# Tuning a minibinder against a bacterial DUF86 domain-containing protein

A phenylalanine sits among methionine, valine and leucine side chains on a largely helical face of the target, a bacterial DUF86 domain-containing protein. The site also includes charged residues and stretches of loop.

Target sequence: MYNRKWKFRVDHILQSIQNIQDYTKSMTFNAFENDRKTVDAVVRNFLIIGEAVKFIPVNVQNRYKDIPWEVMRGMRNVLVHDYDRVKEEVLWETIQLEIQPLIPLLKKILDETDD

Starting minibinder, 76 residues: NPETEEEIMKRVARMVGFAVAFSLMLLESLVEDGGVSDKEAAKELARAIKEAAKKYDEEAREFIEKKLDEVLERLN

Modelled complex:
């Protein structure tokens, strides 16, 4: 089950991105900023995204170099100690700008066969 | 049918924006707010962002690199 172990981690990243999108869909920034539960859930999902990278084999990461694996891992390493100091506007701007482009790359990884 | 340069540039920008954009804004915000808890992790993240930014157009790359140089200086 070699492929399935790390593919679960890629799927976990994808699910976390989808959670962030689902949680914030149709919100304004004012609504997001004043919804502590949603803000906390978004932060948690950013941590999950970065944490999962360390369980993905280096040879897989090298195969999909368009994904910024090192940035994602570094993101978690900084965030884990400062998650309570992340400003809501930083989270919001990230969500609005470009969370979607990672989704098709992760789906491609999940769909490919390791023969 | 090969992609145009514009299509490639848009796809690259979309592919790296989430983690790169968040990480850049996070580092700037934390440094402005009195610093980061793990300075070595922050330096490693800044270097990773610079490496990832090599895929961007020159204007975006230069903007990111300038901001990261400012962050790195303040992390000392």
């Amino acid at each position: 089950m070699y492929n399935r172990k790390w593919k679960f981690r890629v799927d976990h990243i994808l699910q976390s991105i989808q959670n962030i999108q689902d949680y914030t869909k149709s919100m304004t920034f004012n609504a997001f900023e004043n919804d502590r539960k949603t803000v906390d859930a978004v932060v948690r999902n950013f941590l999950i995204i970065g944490e999962a990278v360390k369980f993905i084999p280096v040879n897989v990461q090298n195969r999909y170099k368009d994904i910024p694996w090192e940035v994602m891992r570094g993101m978690r390493n900084v965030l884990v100690h400062d998650y309570d100091r992340v400003k809501e506007e930083v989270l919001w701007e990230t969500i609005q700008l470009e969370i979607q482009p990672l989704i098709p790359l992760l789906k491609k990884i999940l769909d490919e066969t390791d023969d | 049918n090969p992609e145009t340069e514009e299509e490639i540039m848009k796809r690259v920008a979309r592919m790296v924006g989430f983690a790169v954009a968040f990480s850049l804004m996070l580092l700037e915000s934390l440094v402005e707010d009195g610093g980061v808890s793990d300075k070595e992790a922050a330096k490693e993240l800044a270097r990773a962002i610079k490496e990832a930014a090599k895929k961007y157009d020159e204007e975006a790359r230069e903007f990111i690199e300038k901001k990261l140089d400012e962050v790195l200086e303040r992390l000392n």

Every structure here is modelled, and every verdict on binding is a prediction drawn from those models, with nothing measured. All mutations are in the binder, and each mutant is compared with the working design, the best one so far.

## 1. L45F

Does L45F improve predicted binding to the target?

Result: No, it makes predicted binding much worse. In binder helix 3, L45 lies against target V71, G74, M75 and V78. Phenylalanine keeps those neighbours, but binder M25 and L27 lose contacts, suggesting that the bulkier ring disturbs the seating of helix 2.

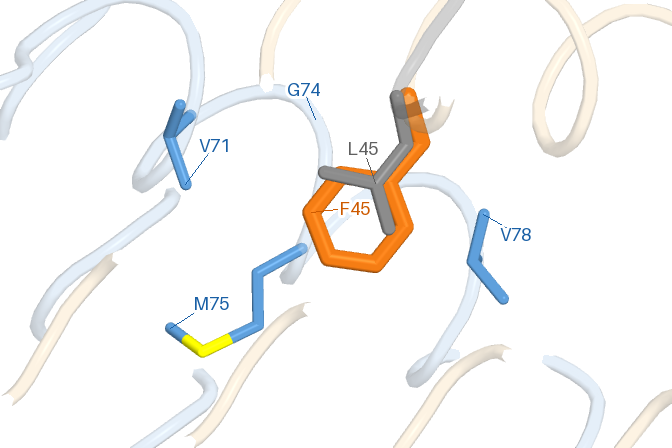
L45F beside target V71, G74, M75 and V78, with the old side chain gray, the new one orange and target residues blue. These views use one predicted model apiece and draw its polar contacts as dashes; the description keeps to bonds found in a majority of the models.

## 2. F22K and V36A

Would the binder be expected to bind better or worse after F22K and V36A?

Result: Much worse, and the model cannot place the mutant reliably. In helix 2, F22 nestles among target F46, M75, V90, L91 and T94, while loop residue V36 only grazes the target. Burying a charged lysine is a plausible cause, though the mutations are not separated.

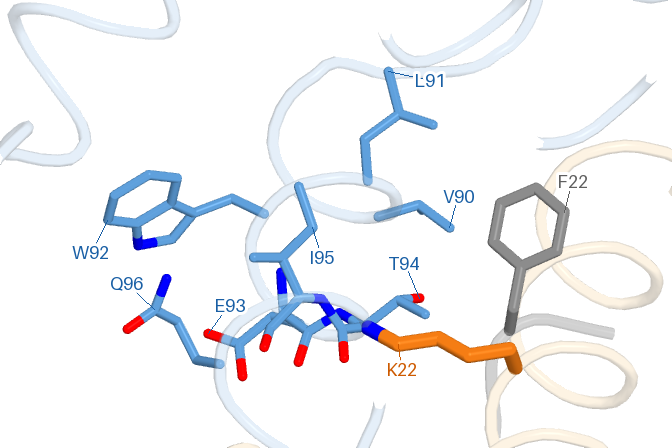
F22K laid onto the earlier design's pose, near target V90, L91 and T94.

## 3. A13R and M15Y

Up, down or flat: how do A13R and M15Y affect modelled binding?

Result: Flat, so neither is kept. In helix 1, A13 has no stable partner, whereas arginine forms salt bridges with target E93 and E98 and touches L97. Meanwhile, tyrosine gives up the contact of M15 with target L105. The gain and loss may cancel.

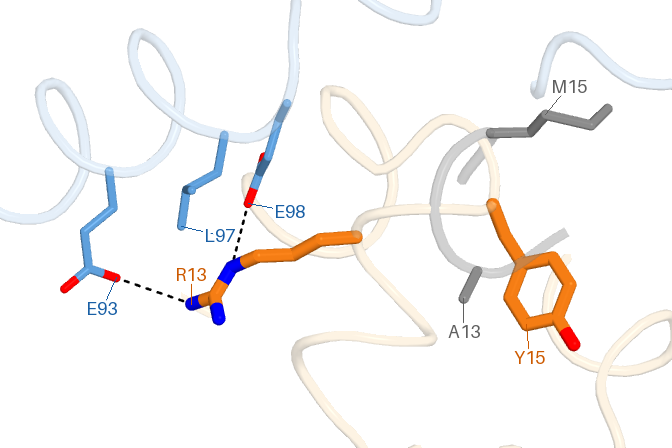
M15Y and A13R with target E93, L97 and E98, the old binder laid onto the new pose.

## 4. A42M and L45I

Would A42M and L45I strengthen the binder's predicted grip?

Result: No, the predicted grip weakens sharply. Methionine reaches target V78, which A42 hardly meets, but isoleucine loses the contact of L45 with target V71, and binder L27 comes off V78. Isoleucine's branching near the backbone may fit poorly, or methionine may crowd its neighbours.

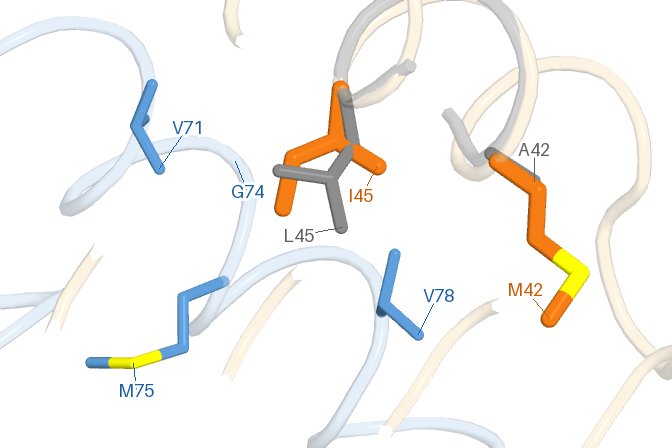
L45I and A42M against target V71, G74, M75 and V78.

## 5. V36E

Does V36E improve binding in the model?

Result: No, modelled binding is far worse, with no dependable pose. V36 only brushes target D82 and R85, so its contacts explain little. Glutamate might repel D82 or unsettle the binder loop, whose G35 and S37 form hydrogen bonds with the target.

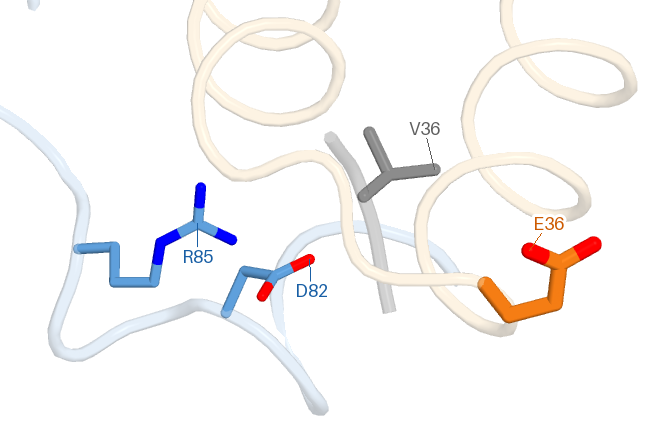
V36E laid onto the earlier design's pose, beside target D82 and R85.

## 6. S23L and A48H

Is predicted binding better or worse after S23L and A48H?

Result: Far worse, and no convincing complex emerges. Binder S23 sits at the fringe of target V71 and M75, and A48 rests on target E70 and V71. Both small residues become larger ones, and either could prevent the helices from approaching closely.

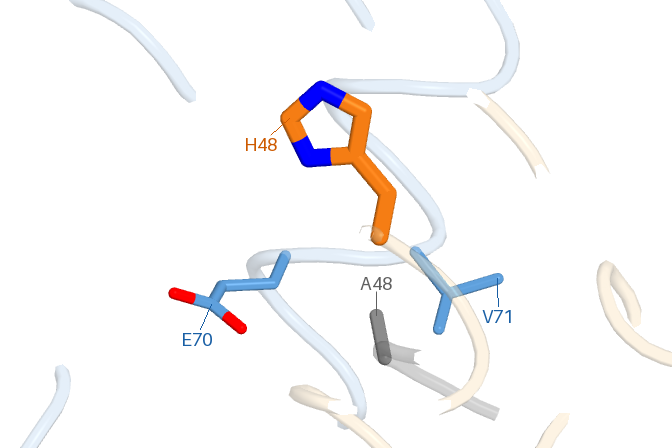
A48H next to target E70 and V71.

## 7. A19G and R47Y

Up, down or flat: where do A19G and R47Y take computed binding?

Result: Flat, and the working design stays. A19 skims target P68, V71 and M72, while glycine makes a backbone hydrogen bond to target E98. Position 47 has no lasting target contact as either residue. Glycine's flexibility may offset the new bond.

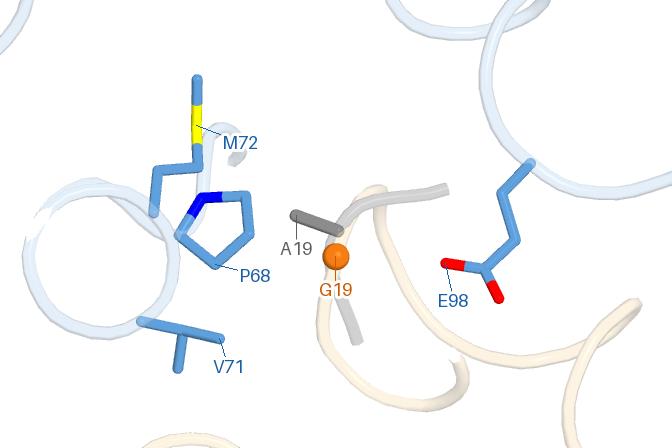
A19G with target P68, V71, M72 and E98.

## 8. F18Y and K55R

Would F18Y and K55R tighten the modelled hold on the target?

Result: No, the modelled hold weakens. Loop residue F18 contacts target F46, T94 and I99, and tyrosine adds target I49 and L102. Arginine keeps the hydrogen bond of K55 to the target K65 backbone but loses the salt bridge to D66. A hydroxyl in oily surroundings may be costly, though either mutation could be responsible.

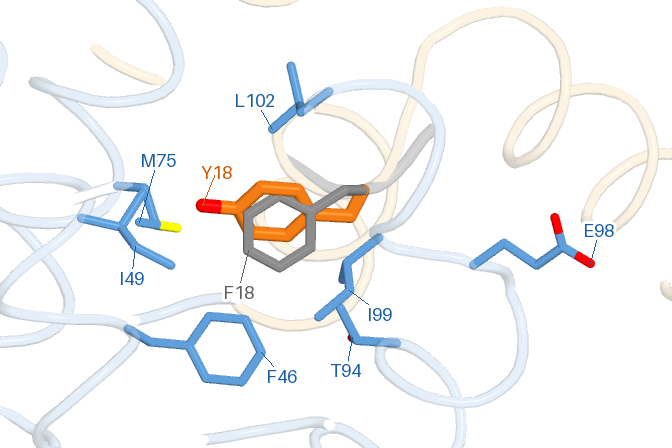
F18Y among target F46, I49, T94, I99 and L102.

## 9. F22D

Does F22D improve predicted affinity?

Result: No, predicted affinity falls steeply. Aspartate still touches target M75 and T94, even forming a hydrogen bond to T94, but abandons F46, V90 and L91. That bond probably cannot repay the loss of the ring and the burial of a charge.

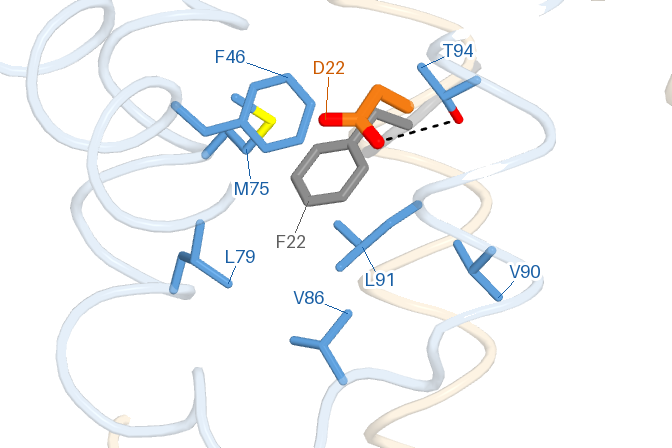
F22D amid target F46, M75, V90, L91 and T94.

## 10. L27E

Should we expect better or worse binding after L27E?

Result: Much worse, with the mutant's placement left uncertain. L27, in helix 2, normally leans on target V78. A valine offers nothing to stabilise a carboxylate, so even this modest contact seems to need a nonpolar partner.

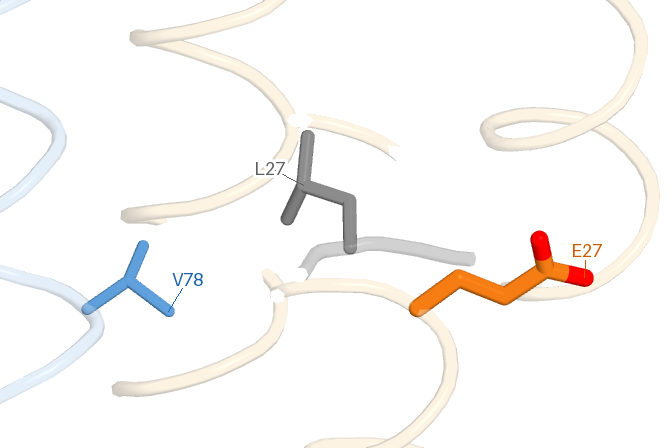
L27E laid onto the earlier design's pose, by target V78.

## 11. F22W

Up, down or flat: how does F22W affect predicted binding?

Result: Down, though less than with aspartate. Tryptophan retains target F46, M75 and T94 but loses V90 and L91, and binder S37 lets go of target H81. Shape appears to matter in this pocket as well as hydrophobicity.

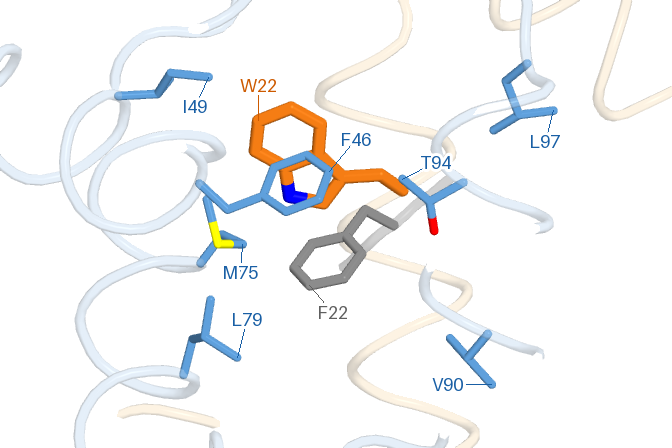
F22W with target F46, M75, V90 and T94.

## 12. A52E

Would A52E strengthen the computed grip on the target?

Result: Yes, computed binding strengthens, and this mutant becomes the working design. In helix 3, A52 scarcely reaches target V71, while glutamate lies against both P68 and V71. It forms no salt bridge with the target, so its longer carbon chain may be what helps. Binder K10 and A13 also pick up target L97, although K55 loses its bridge to target D66.

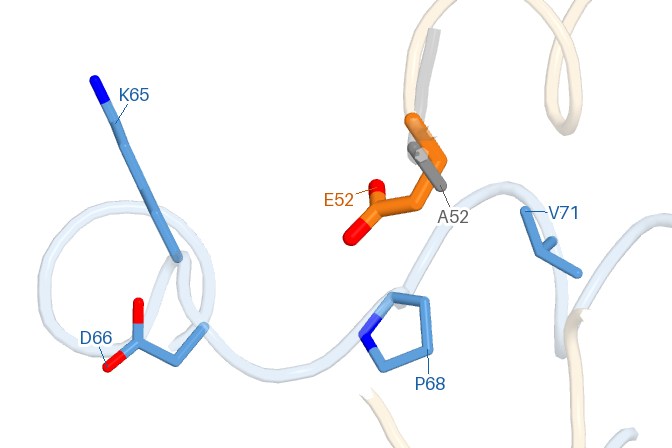
A52E near target K65, D66, P68 and V71.

## 13. A13L

Does A13L improve modelled binding?

Result: No, the prediction is roughly neutral, and alanine stays. Either side chain touches target L97, and with leucine present binder K10 loses its own L97 contact. The added bulk finds no new partner.

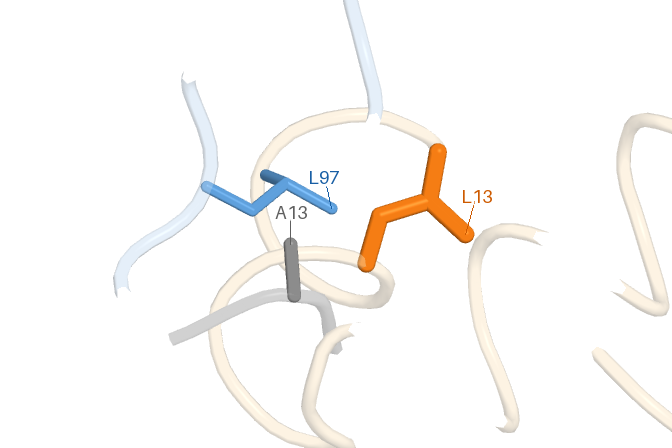
A13L beside target L97, the old binder laid onto the new pose.

## 14. S37T and L45F

Would predicted binding be better or worse after S37T and L45F?

Result: Far worse. Threonine preserves the hydrogen bonds of S37 to target D82 but drops the one to the H81 backbone. F45 keeps leucine's partners, while binder F18 loses target I17 and I49. Given its effect alone in the first mutant, L45F may be enough to explain the decline.

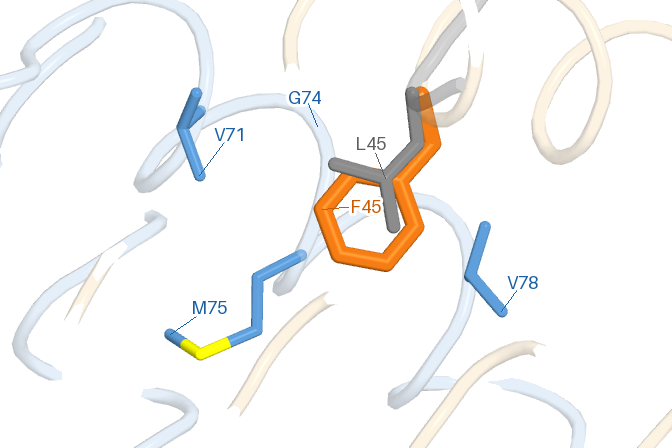
L45F facing target V71, G74, M75 and V78.

## 15. A19P and M25R

Up, down or flat: what do A19P and M25R do to computed binding?

Result: Up, and both join A52E in the working design. Proline, at the start of helix 2, settles onto target P68, V71 and M72, which alanine only skims. M25 lies against target V90, E93 and T94. Arginine keeps V90, forms salt bridges with E93 and E98, and donates a hydrogen bond to T94. Binder F18 also gains a backbone hydrogen bond with target E98.

Proline often suits a helix's first turn, and arginine combines a nonpolar stem with a tip that complements acidic residues. Either or both could supply the gain.

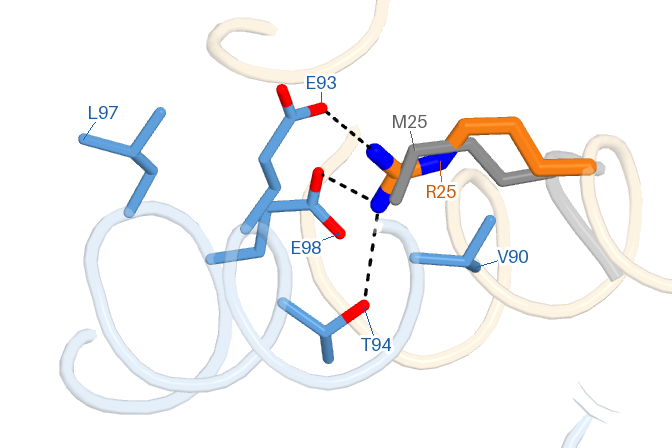
M25R with target V90, E93, T94, L97 and E98.

## 16. R14Y

Would R14Y strengthen the expected grip?

Result: No, it is predicted to weaken. R14 only grazes target L97, and tyrosine only grazes target P101, so direct contacts explain little. The cost may be indirect, since binder P19 loses target V71 and R25 loses its hydrogen bond to target T94.

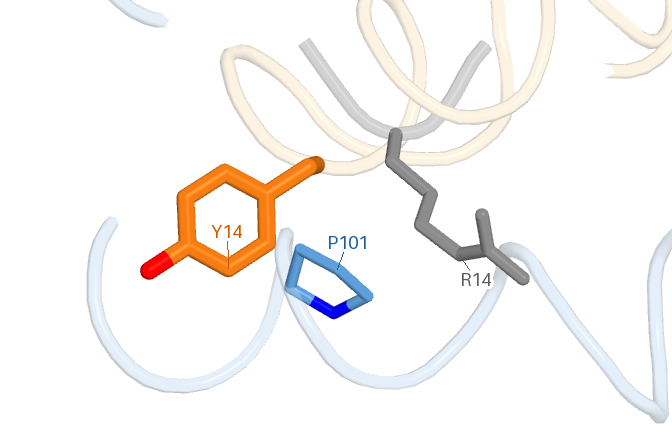
R14Y near target P101, the old binder laid onto the new pose.

## 17. S23W and R25H

Do S23W and R25H improve predicted binding?

Result: No, they make it far worse. Tryptophan presses on target V71 and M75, which serine hardly reaches. Histidine keeps target V90 but forfeits arginine's links to E93, E98 and T94, as might be expected of a shorter, mostly neutral side chain. Binder F18 also loses contacts. Crowding at 23 and lost charge pairing at 25 may both contribute.

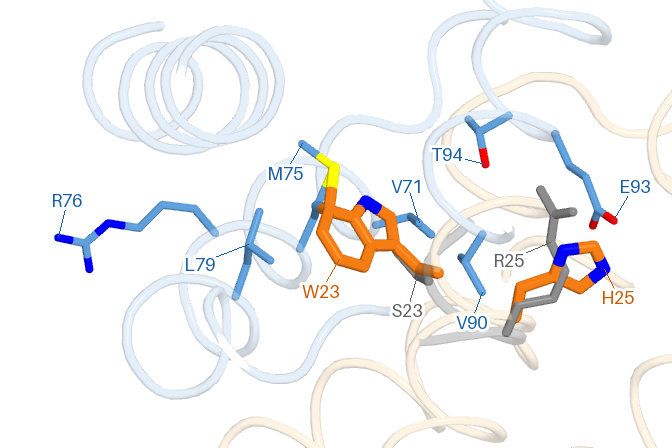
R25H and S23W with target V71, M75, V90, E93 and T94.

## 18. L30F and L45P

Is modelled binding better or worse after L30F and L45P?

Result: Worse. Phenylalanine keeps the contacts of L30 with target D82 and R85 and adds V78 and V86. Proline keeps target G74 and V78 but loses V71 and M75, and it may distort helix 3. That could mask a benefit from L30F, which is not tested alone.

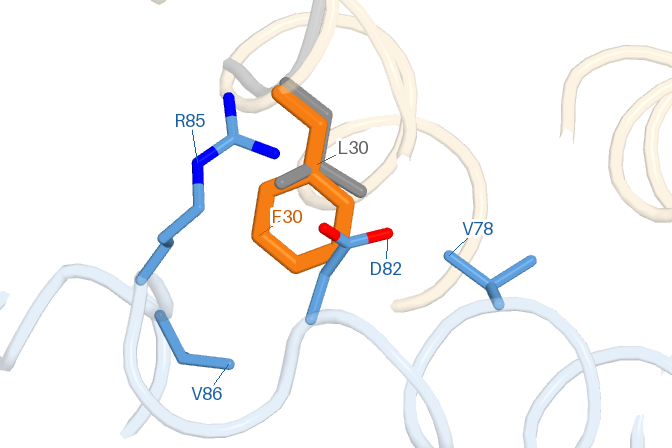
L30F against target V78, D82, R85 and V86.

## What the predictions favor

The best design carries A19P, M25R and A52E, and is predicted to bind far better than the starting one.

Final sequence: NPETEEEIMKRVARMVGFPVAFSLRLLESLVEDGGVSDKEAAKELARAIKEEAKKYDEEAREFIEKKLDEVLERLN

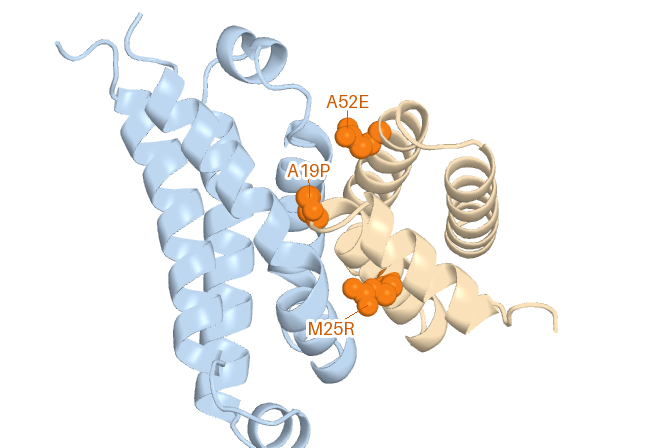
The final complex, with the target pale blue, the binder pale orange and the side chains that differ from the start as orange spheres.

The predictions favor a closely fitted hydrophobic centre. Binder F18 and F22 both meet target F46. Phenylalanine is the best residue tried at 22, and probably preferable to tyrosine at 18. Leucines at binder positions 27 and 45 suit the target helix bearing V71, M75 and V78. Nearby, binder G35 and S37 supply hydrogen bonds to target H81, D82 and R85, and the models favor leaving that loop intact.

Predicted gains come around this centre: glutamate at 52 reaching target P68 and V71, and the combination of proline at 19 on the same patch with arginine at 25 facing target E93 and E98. Binder position 13 appears tolerant.

The models disfavor acidic residues at binder positions 22, 27 and 36, tryptophan at 22 and phenylalanine at 45. Paired mutations also cast doubt on lysine at 22, bulk at 23 or 48, and isoleucine or proline at 45. Added contacts seem worthwhile only when the central fit survives.